An arginine projects from a helix of chorismate mutase from Alphaproteobacteria, offering a charged tip and a long aliphatic stem beside a surface rich in acidic and small hydrophobic residues. This enzyme is the target, and the binder is an antibody Fv. Every structure here is predicted, and every effect on binding is computed from those models rather than measured.

Target sequence: MTECRDLAEVRRNIDRLDEAIVGLLAERAGFVSQAARFKDEEQAVVVPERIEAIISRVRHLATDRGCDADLMEALYRGMIDAFIAYERGVWRAAHPKR

Starting design: VH: EVQLVESGGGLVQPGGSLRLSCATSGFTFSMFDMSWVRQPPGKALEWLGFIRLKFKGETTEYSASVKGRFSISRDNSQSILYLQMNTLRAEDSATYYCARNYHTLKAFDYWGQGTSVTVSS VL: DIVMTQSPSSLAVSAGEKVTMSCKSSQSLYKSSKNAELLAWYQQKPGQSPKLLIYWADLRYSGVPDRFTGSGSGTDFTLTINGVQAEDLAVYYCKQSLSGTTFGGGTKLELK

In silico complex, binder last:
């Protein structure tokens, strides 16, 4: 962990990390969009068992890196909820109602 | 695997108090909002209120029918949800359920078996 | 407060029939940030706790048979059972979760 001298240095490190995070989230959104195309029914967009599997995995990843697992779960649940809303929109555009 | 078990119901006089417990297992209790729901004999389900997860400050909201008389609390270390009922009335006679709020679905995905409360003189 | 009204209060049908029951809310249940109607249906069999059947108005919860179909939007919602079976004897409740939580009065399904 880099020990920063002041708040300006902290913010520069956060800004650098935000660039990387946005890149990864954009890539994740691309795969979420692809997943919608393989789902025959809108029901398949929301899979509670898959959500809980992701959460279990990210809690373990957080613990392995010395990060608060509760923080990581809270962030991931919010992210997953946003991606579900996004994926539903993609799915509906690909499956217009007759 | 997810289990919710209510206890503490019984017979109580009008004006009395009672504390119900909901013991939970099979999930990370502190990361879920939790609700209490009651059902008088032969009548509809009635939501009473909920308590937010630890990360959201464990704040509470109540239905108008019980606000000021009932309070919800949680012990995250023991994974137990509580309902304190004060100034009990005959119309509070019901089966009381705890339920897990699954935020993504905005629904109660797991319920306990219920505990019976009878308010009678 | 959002008022939830269910109709009819009870139904009696034969096995294999199609049944439809109504749930109406006093205001729209659509939540734009979730792109979803915040309406759920629960089944309560005699002597049992409620079980989640349908969430977001039309999505079946895990393990729910495909004979159960939710539909509707805004303020008007319907639960349909295509080919009622003996184990479907229950009271069915709708519930809104847009502002607080409110259950409807229930629809009792009886089998002959």
């Amino acid at each position: 962990m880099t020990e920063c001298r002041d708040l300006a240095e902290v913010r520069r490190n956060i800004d650098r990390l935000d660039e990387a995070i946005v890149g990864l989230l954009a890539e994740r959104a691309g795969f979420v969009s692809q997943a919608a195309r393989f789902k025959d029914e809108e029901q398949a967009v929301v899979v509670p068992e898959r959500i809980e599997a992701i959460i279990s995995r990210v809690r373990h990843l957080a613990t392995d890196r010395g990060c608060d697992a509760d923080l990581m779960e809270a962030l991931y649940r919010g992210m997953i909820d946003a991606f579900i809303a996004y994926e539903r929109g993609v799915w509906r555009a690909a499956h217009p109602k007759r | 695997e997810v289990q919710l078990v209510e206890s503490g119901g019984g017979l109580v006089q009008p004006g009395g108090s009672l504390r119900l417990s909901c013991a939970t297992s099979g999930f990370t209790f502190s990361m879920f909002d939790m609700s209490w729901v009651r059902q008088p004999p032969g009548k509809a389900l009635e939501w009473l209120g909920f308590i937010r997860l630890k990360f959201k400050g464990e704040t509470t909201e109540y239905s108008a029918s019980v606000k000021g008389r009932f309070s919800i609390s949680r012990d995250n270390s023991q994974s137990i949800l509580y309902l304190q009922m004060n100034t009990l009335r005959a119309e509070d006679s019901a089966t009381y359920y705890c339920a897990r709020n699954y935020h993504t679905l905005k629904a109660f995905d797991y319920w306990g078996q219920g505990t019976s409360v009878t308010v009678s003189s | 407060d959002i008022v939830m009204t269910q109709s009819p209060s009870s139904l009696a049908v034969s096995a294999g029939e199609k049944v439809t029951m109504s749930c109406k809310s006093s205001q729209s249940l659509y939540k734009s940030s979730k792109n979803a109607e915040l309406l759920a249906w629960y089944q309560q069999k005699p002597g049992q706790s409620p079980k989640l059947l349908i969430y977001w108005a039309d999505l079946r919860y895990s393990g729910v048979p495909d004979r159960f179909t939710g539909s509707g939007s805004g303020t008007d919602f319907t639960l349909t059972i295509n080919g009622v079976q003996a184990e479907d004897l229950a009271v069915y409740y709708c519930k809104q979760s847009l502002s607080g939580t409110t259950f409807g009065g229930g629809t009792k399904l009886e089998l002959k």

Numbering runs sequentially along each chain, not by an antibody scheme. Binder residues are marked heavy-chain or light-chain, and unmarked residues are the target's. At the start, the arginine, Arg88, meets light-chain Asn35 and light-chain Trp56. Each candidate is built on the best design so far, called the incumbent.

## Candidate 1

Light-chain N35L replaces a CDR-L1 asparagine that makes a backbone hydrogen bond to Arg88 and a hydrogen bond to Arg92. Given this mutation, the variant is expected to surpass the starting design in binding, and it becomes the incumbent.

The leucine lies against Arg88 and makes backbone hydrogen bonds to both arginines. Covering the arginine's stem plausibly outweighs the losses elsewhere: the light-chain Lys34 salt bridge to Asp81, heavy-chain Thr104 packing there, and the light-chain Tyr55 hydrogen bond to the Val46 backbone.

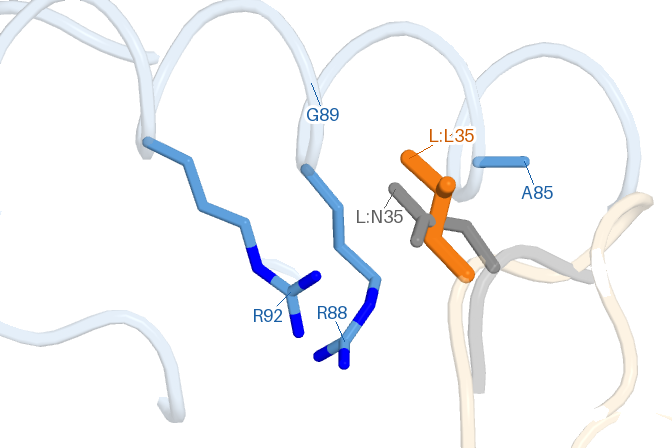
Light-chain N35L is shown with Ala85, Arg88 and Arg92, the old side chain in gray, the new in orange and the target's residues in blue. The close-ups each come from a single predicted structure, whose polar contacts are dashed; the discussion ignores those that don't recur across predictions.

## Candidate 2

Light-chain K34P, L35P, A36V and R60K come together. The lysine and alanine only graze the target, the leucine engages Arg88 and Arg92, and the arginine makes a backbone hydrogen bond to Gln43. For this variant, predicted binding deteriorates, and the incumbent stays.

The bonds to Arg92 and Gln43 disappear, as does packing on Arg88. Adjacent prolines may constrain CDR-L1 unfavorably, although their effect is not isolated.

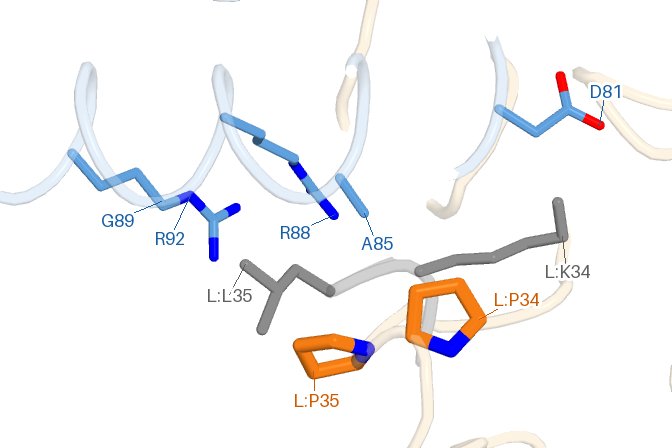
Light-chain L35P and K34P are shown with Asp81, Ala85, Arg88 and Arg92.

## Candidate 3

Heavy-chain M31A, F55L and Y102D replace a methionine resting on Asp70, Glu73 and Ala74, a phenylalanine against Asp70 and Leu71, and a tyrosine hydrogen-bonded to Glu52. Against the incumbent, the set is predicted to lose heavily on binding and is dropped.

No reliable pose emerges. Smaller side chains probably sacrifice packing, and the aspartate could repel Glu52.

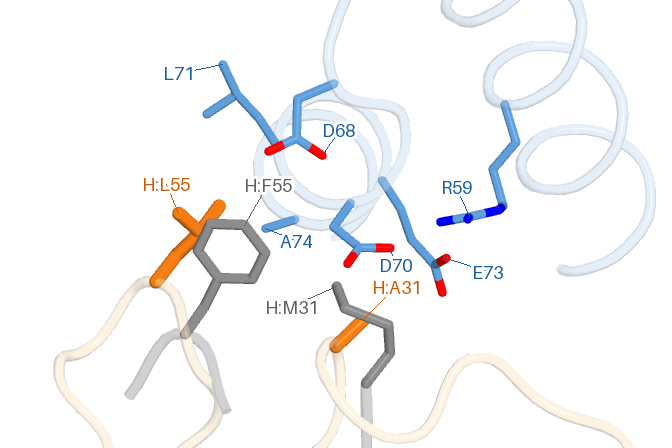
Heavy-chain F55L and M31A are shown with Asp70, Leu71, Glu73 and Ala74.

## Candidate 4

Heavy-chain M31F alters the methionine over Asp70, Glu73 and Ala74, while light-chain Y55F and L59R alter residues against Val46 and Gln43, respectively. Their modelled effect is to weaken binding greatly, so the incumbent remains.

Both phenylalanines keep their predecessors' partners. The new arginine forms a salt bridge with Glu42 but approaches the like-charged Arg88. Repulsion may contribute, as may heavy-chain Phe55 leaving Leu71 and light-chain Arg60 losing its bond to Gln43.

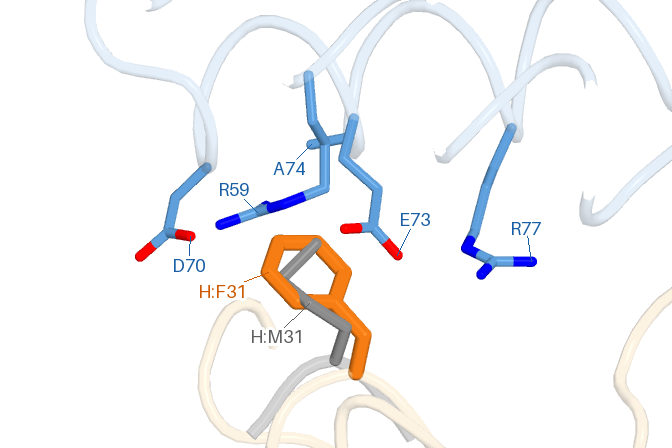
Heavy-chain M31F is shown with Asp70, Glu73, Ala74 and Arg77.

## Candidate 5

Heavy-chain S30H and T104I replace a serine skimming Asp70 and a threonine hydrogen-bonded to Asp81. Light-chain W56D and L59N replace a tryptophan against Val46, Ile84 and Arg88 and a leucine against Gln43. With these mutations built in, the target is expected to find the binder a tighter partner, and all are carried forward.

The histidine hydrogen-bonds to Asp70, and the isoleucine nestles among Ile51, Arg77, Ile80 and Asp81. The aspartate forms a salt bridge with Arg88, and the asparagine bonds to the Gln43 backbone. Light-chain Lys34 regains its salt bridge and light-chain Asp58 bonds to Gln43, though some other contacts lapse. Better charge pairing and hydrophobic burial are plausible causes, but no single mutation can claim the gain.

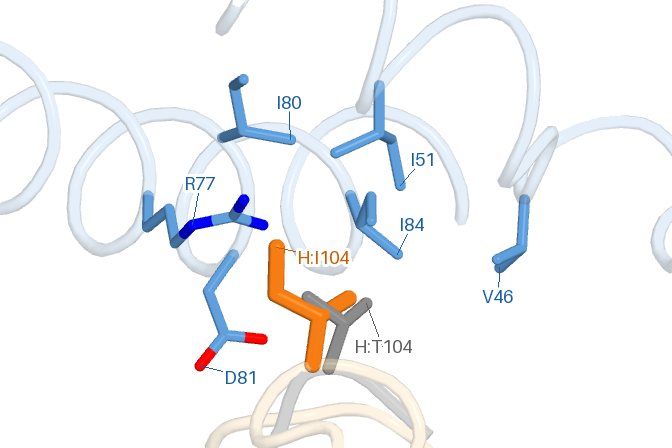
Heavy-chain T104I is shown with Ile51, Arg77, Ile80 and Asp81.

## Candidate 6

Light-chain N59Y changes only the asparagine that touches Gln43 and bonds to its backbone. This candidate is flagged as probably far looser than the incumbent in the prediction, and is set aside.

The model cannot place it with confidence. Since leucine and asparagine are both accommodated here, a bulky, rigid ring may simply not fit.

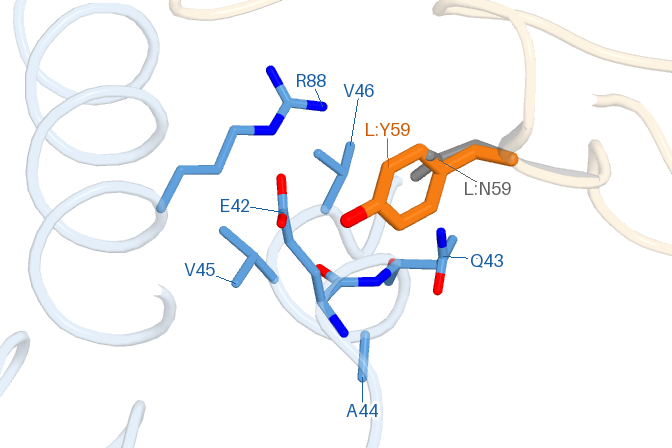
Light-chain N59Y is laid onto the incumbent's pose, near Glu42, Gln43, Val46 and Arg88.

## Candidate 7

Heavy-chain H30D and F55W alter the histidine bonded to Asp70 and the phenylalanine on Leu71 and Ala74. Light-chain D58Y and S62H alter hydrogen-bond partners of Gln43 and Glu49. Given these mutations, the variant is expected to fall far short of the incumbent in binding, and is not kept.

Those hydrogen bonds all vanish, the tryptophan retains only Ala74, and the new aspartate sits near Asp70. Repulsion probably compounds the lost contacts.

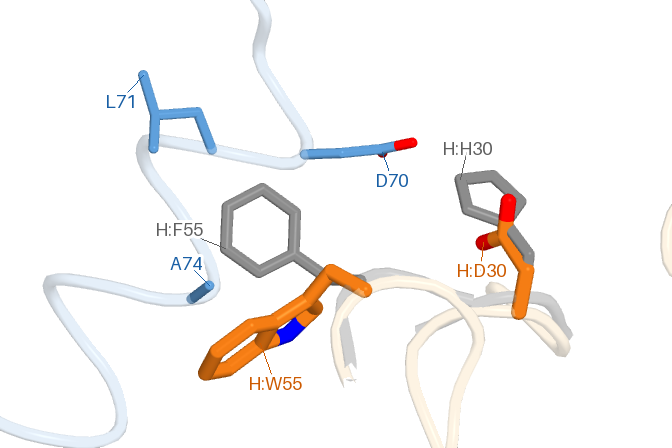
Heavy-chain F55W and H30D are shown with Asp70, Leu71 and Ala74.

## Candidate 8

Heavy-chain M31H and Y102V join light-chain L35K. The methionine covers Asp70, Glu73 and Ala74, the tyrosine bonds to Glu52, and the leucine engages Arg88 and Arg92. For this variant, computed binding deteriorates sharply, leaving the incumbent in place.

Its pose is too uncertain to read contacts from. A lysine beside the target's arginines is one plausible liability, and removal of the tyrosine hydroxyl is another.

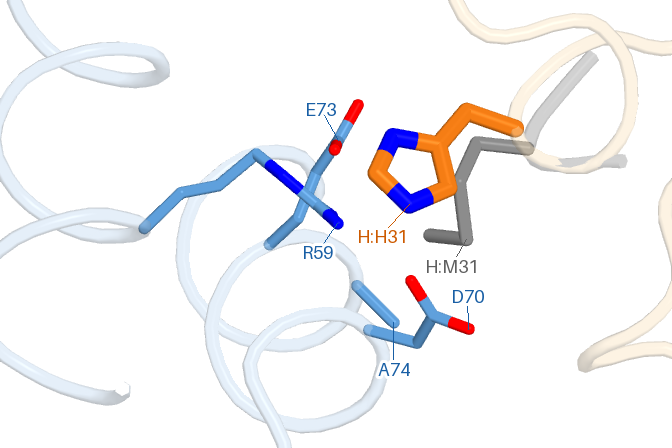
Heavy-chain M31H is laid onto the incumbent's pose, near Arg59, Asp70, Glu73 and Ala74.

## Candidate 9

Heavy-chain H30K and M31K alter residues against Asp70, heavy-chain I104R alters the isoleucine by Ile51 and Ile80, and light-chain K34Y removes the salt-bridge partner of Asp81. Against the incumbent, the combination loses by a wide margin in predicted binding and is discarded.

No dependable complex results. Although the site has many acidic residues, an arginine among its isoleucines may be costly to bury.

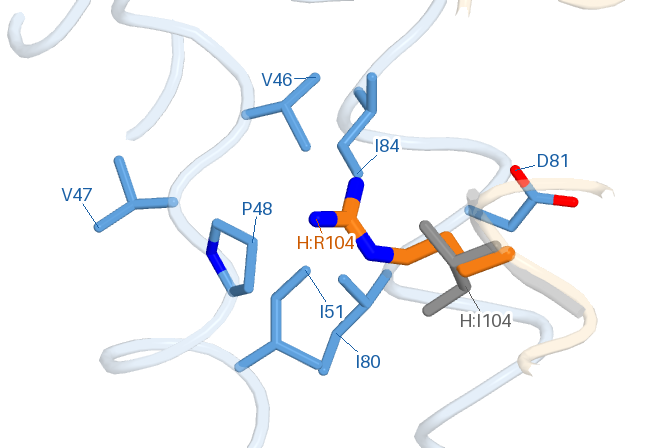
Heavy-chain I104R is laid onto the incumbent's pose, near Ile51, Ile80, Asp81 and Ile84.

## Candidate 10

Light-chain S33V, L35I, Y55F and S62N replace, in order, residues that brush Ala85, engage Arg88 and Arg92, rest on Val46 and hydrogen-bond to Glu49. Their computed effect is to weaken binding, and the incumbent holds.

The valine and phenylalanine keep similar contacts, while the isoleucine and asparagine touch Arg92 and Glu49 without hydrogen-bonding to them. Exchanging those bonds for simple packing may explain the decline.

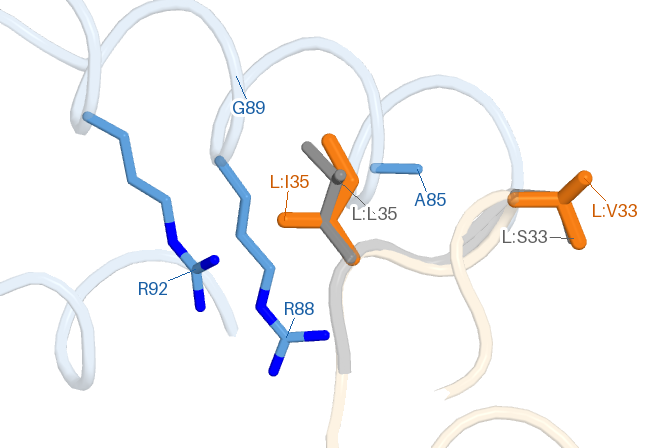
Light-chain L35I and S33V are shown with Ala85, Arg88, Gly89 and Arg92.

## Candidate 11

Heavy-chain F32R and light-chain S33G alter residues in glancing contact with Arg77 and Ala85, while heavy-chain F55E replaces the ring on Leu71 and Ala74. With these built in, the target is expected to find the binder a much looser partner, so none is retained.

The binder's placement is unresolved. A glutamate would plausibly suit neither the nonpolar patch nor nearby Asp70, though the other mutations may contribute.

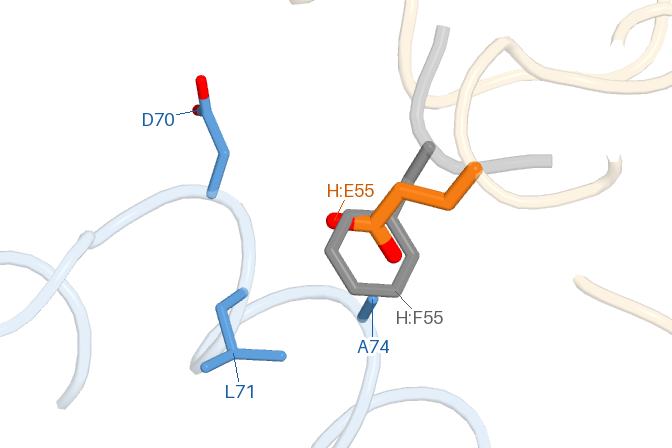
Heavy-chain F55E is shown with Asp70, Leu71 and Ala74.

## Candidate 12

Heavy-chain H30Y and I104L alter the partner of Asp70 and the isoleucine among Ile51, Arg77, Ile80 and Asp81. Light-chain L35G and Y55H alter residues against Arg88 and Val46. The prediction flags this candidate as much looser than the incumbent, which stays.

The tyrosine and histidine preserve their positions' contacts, but the leucine misses Arg77 and Ile80, and glycine leaves Arg88 without its former packing. Light-chain Asp58 also releases Gln43. Thinner packing across the interface is a likely cause.

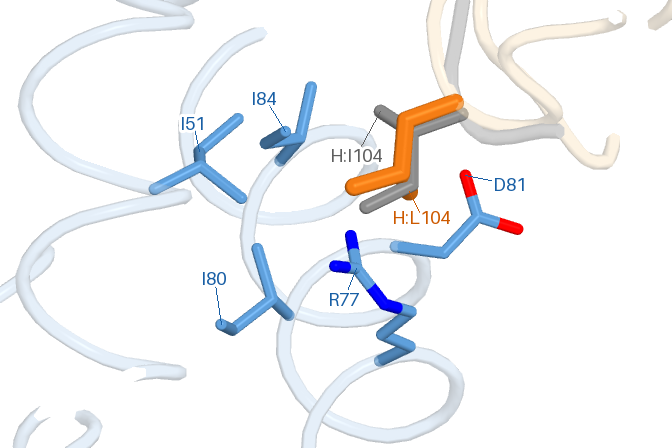
Heavy-chain I104L is shown with Ile51, Arg77, Ile80 and Asp81.

## Candidate 13

Heavy-chain H103N and K106E alter a CDR-H3 histidine that grazes Asp81 and a lysine without lasting target contact, while light-chain Y55F alters the framework tyrosine on Val46. Given these mutations, the variant is expected to surpass the incumbent in binding, and it takes its place.

Neither new heavy-chain residue consistently touches the target, the phenylalanine stays on Val46, and heavy-chain Ile104 loses Ile80. The contacts do not explain the gain. An indirect effect on loop shape or charge is possible, and light-chain Y55F, also present in candidates 4 and 10, cannot be credited alone.

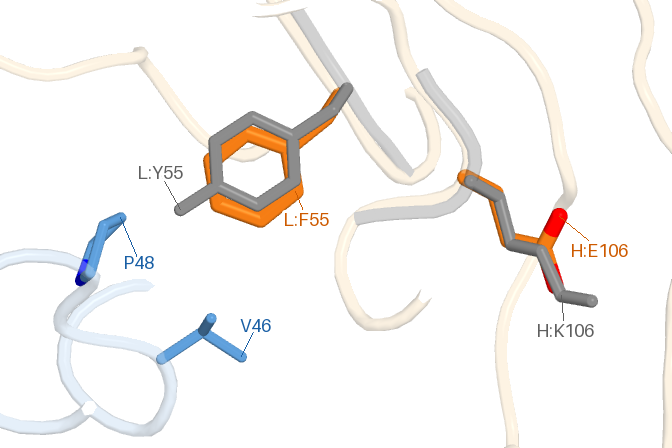
Light-chain Y55F and heavy-chain K106E are shown with Val46 and Pro48.

## Candidate 14

Heavy-chain F55Y and Y102M alter the ring on Leu71 and Ala74 and the partner of Glu52, while light-chain L35H replaces the leucine on Arg88. For this variant, modelled binding deteriorates greatly, and the incumbent is kept.

The histidine spreads over Ala85, Arg88 and Arg92, and the light chain gains packing on Pro48. However, the Glu52 hydrogen bond and Leu71 contact are lost, which may matter more than the additions.

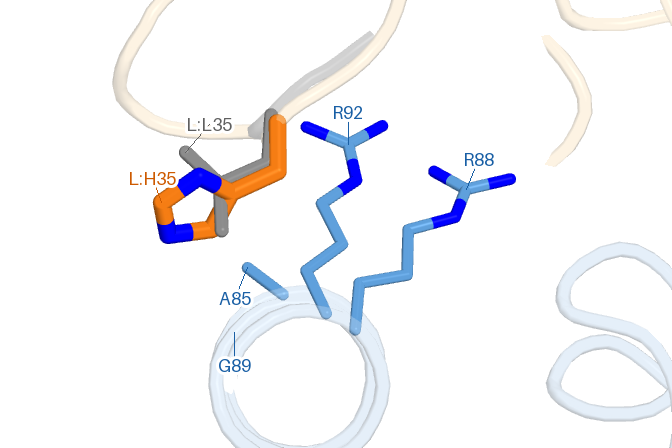
Light-chain L35H is shown with Ala85, Arg88, Gly89 and Arg92.

## Candidate 15

Heavy-chain L105Q changes only the CDR-H3 leucine resting on Pro48. Against the incumbent, it is predicted to lose heavily on binding and is not adopted.

The glutamine scarcely reaches Pro48, heavy-chain Ile104 withdraws from Arg77 and Asp81, and light-chain Asp58 loses its bond to Gln43. A new salt bridge from light-chain Arg60 to Glu41 does not compensate. Nonpolar contact with the proline ring probably helps seat the whole loop.

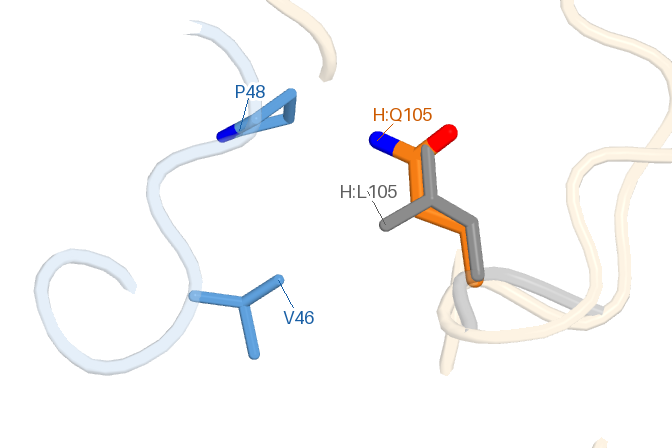
Heavy-chain L105Q is shown with Val46 and Pro48.

## The resulting design

Candidate 13 is the best overall and is predicted to bind far better than the start, with a confidently modelled interface. It carries heavy-chain S30H, H103N, T104I and K106E, and light-chain N35L, Y55F, W56D and L59N.

Final design: VH: EVQLVESGGGLVQPGGSLRLSCATSGFTFHMFDMSWVRQPPGKALEWLGFIRLKFKGETTEYSASVKGRFSISRDNSQSILYLQMNTLRAEDSATYYCARNYNILEAFDYWGQGTSVTVSS VL: DIVMTQSPSSLAVSAGEKVTMSCKSSQSLYKSSKLAELLAWYQQKPGQSPKLLIFDADNRYSGVPDRFTGSGSGTDFTLTINGVQAEDLAVYYCKQSLSGTTFGGGTKLELK

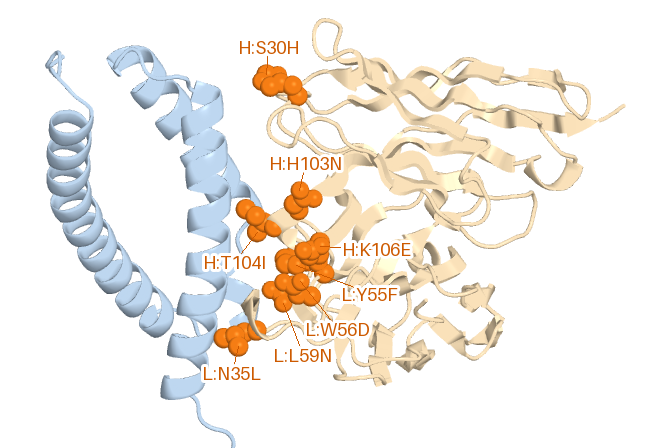
The final complex is shown with the target in pale blue, the binder in pale orange and side chains that differ from the start as orange spheres.

The clearest preferences come from single mutations: the predictions favor leucine at light-chain 35 against Arg88, leucine at heavy-chain 105 against Pro48, and a compact residue such as asparagine at light-chain 59 beside Gln43.

On the less direct evidence of combined mutations, they favor nonpolar packing from heavy-chain Ile104 by Ile51, heavy-chain Met31 and heavy-chain Phe55 around Ala74, and an aromatic ring at light-chain 55 on Val46. Around these belong matched polar partners: heavy-chain His30 for Asp70, heavy-chain Tyr102 for Glu52, light-chain Lys34 for Asp81, light-chain Asp56 for Arg88, light-chain Asp58 for Gln43 and light-chain Ser62 for Glu49. The predictions disfavor like charges beside Asp70 or Arg88, polar or charged replacements on the hydrophobic patches, proline or glycine at light-chain 35, and extra packing gained at the expense of established hydrogen bonds.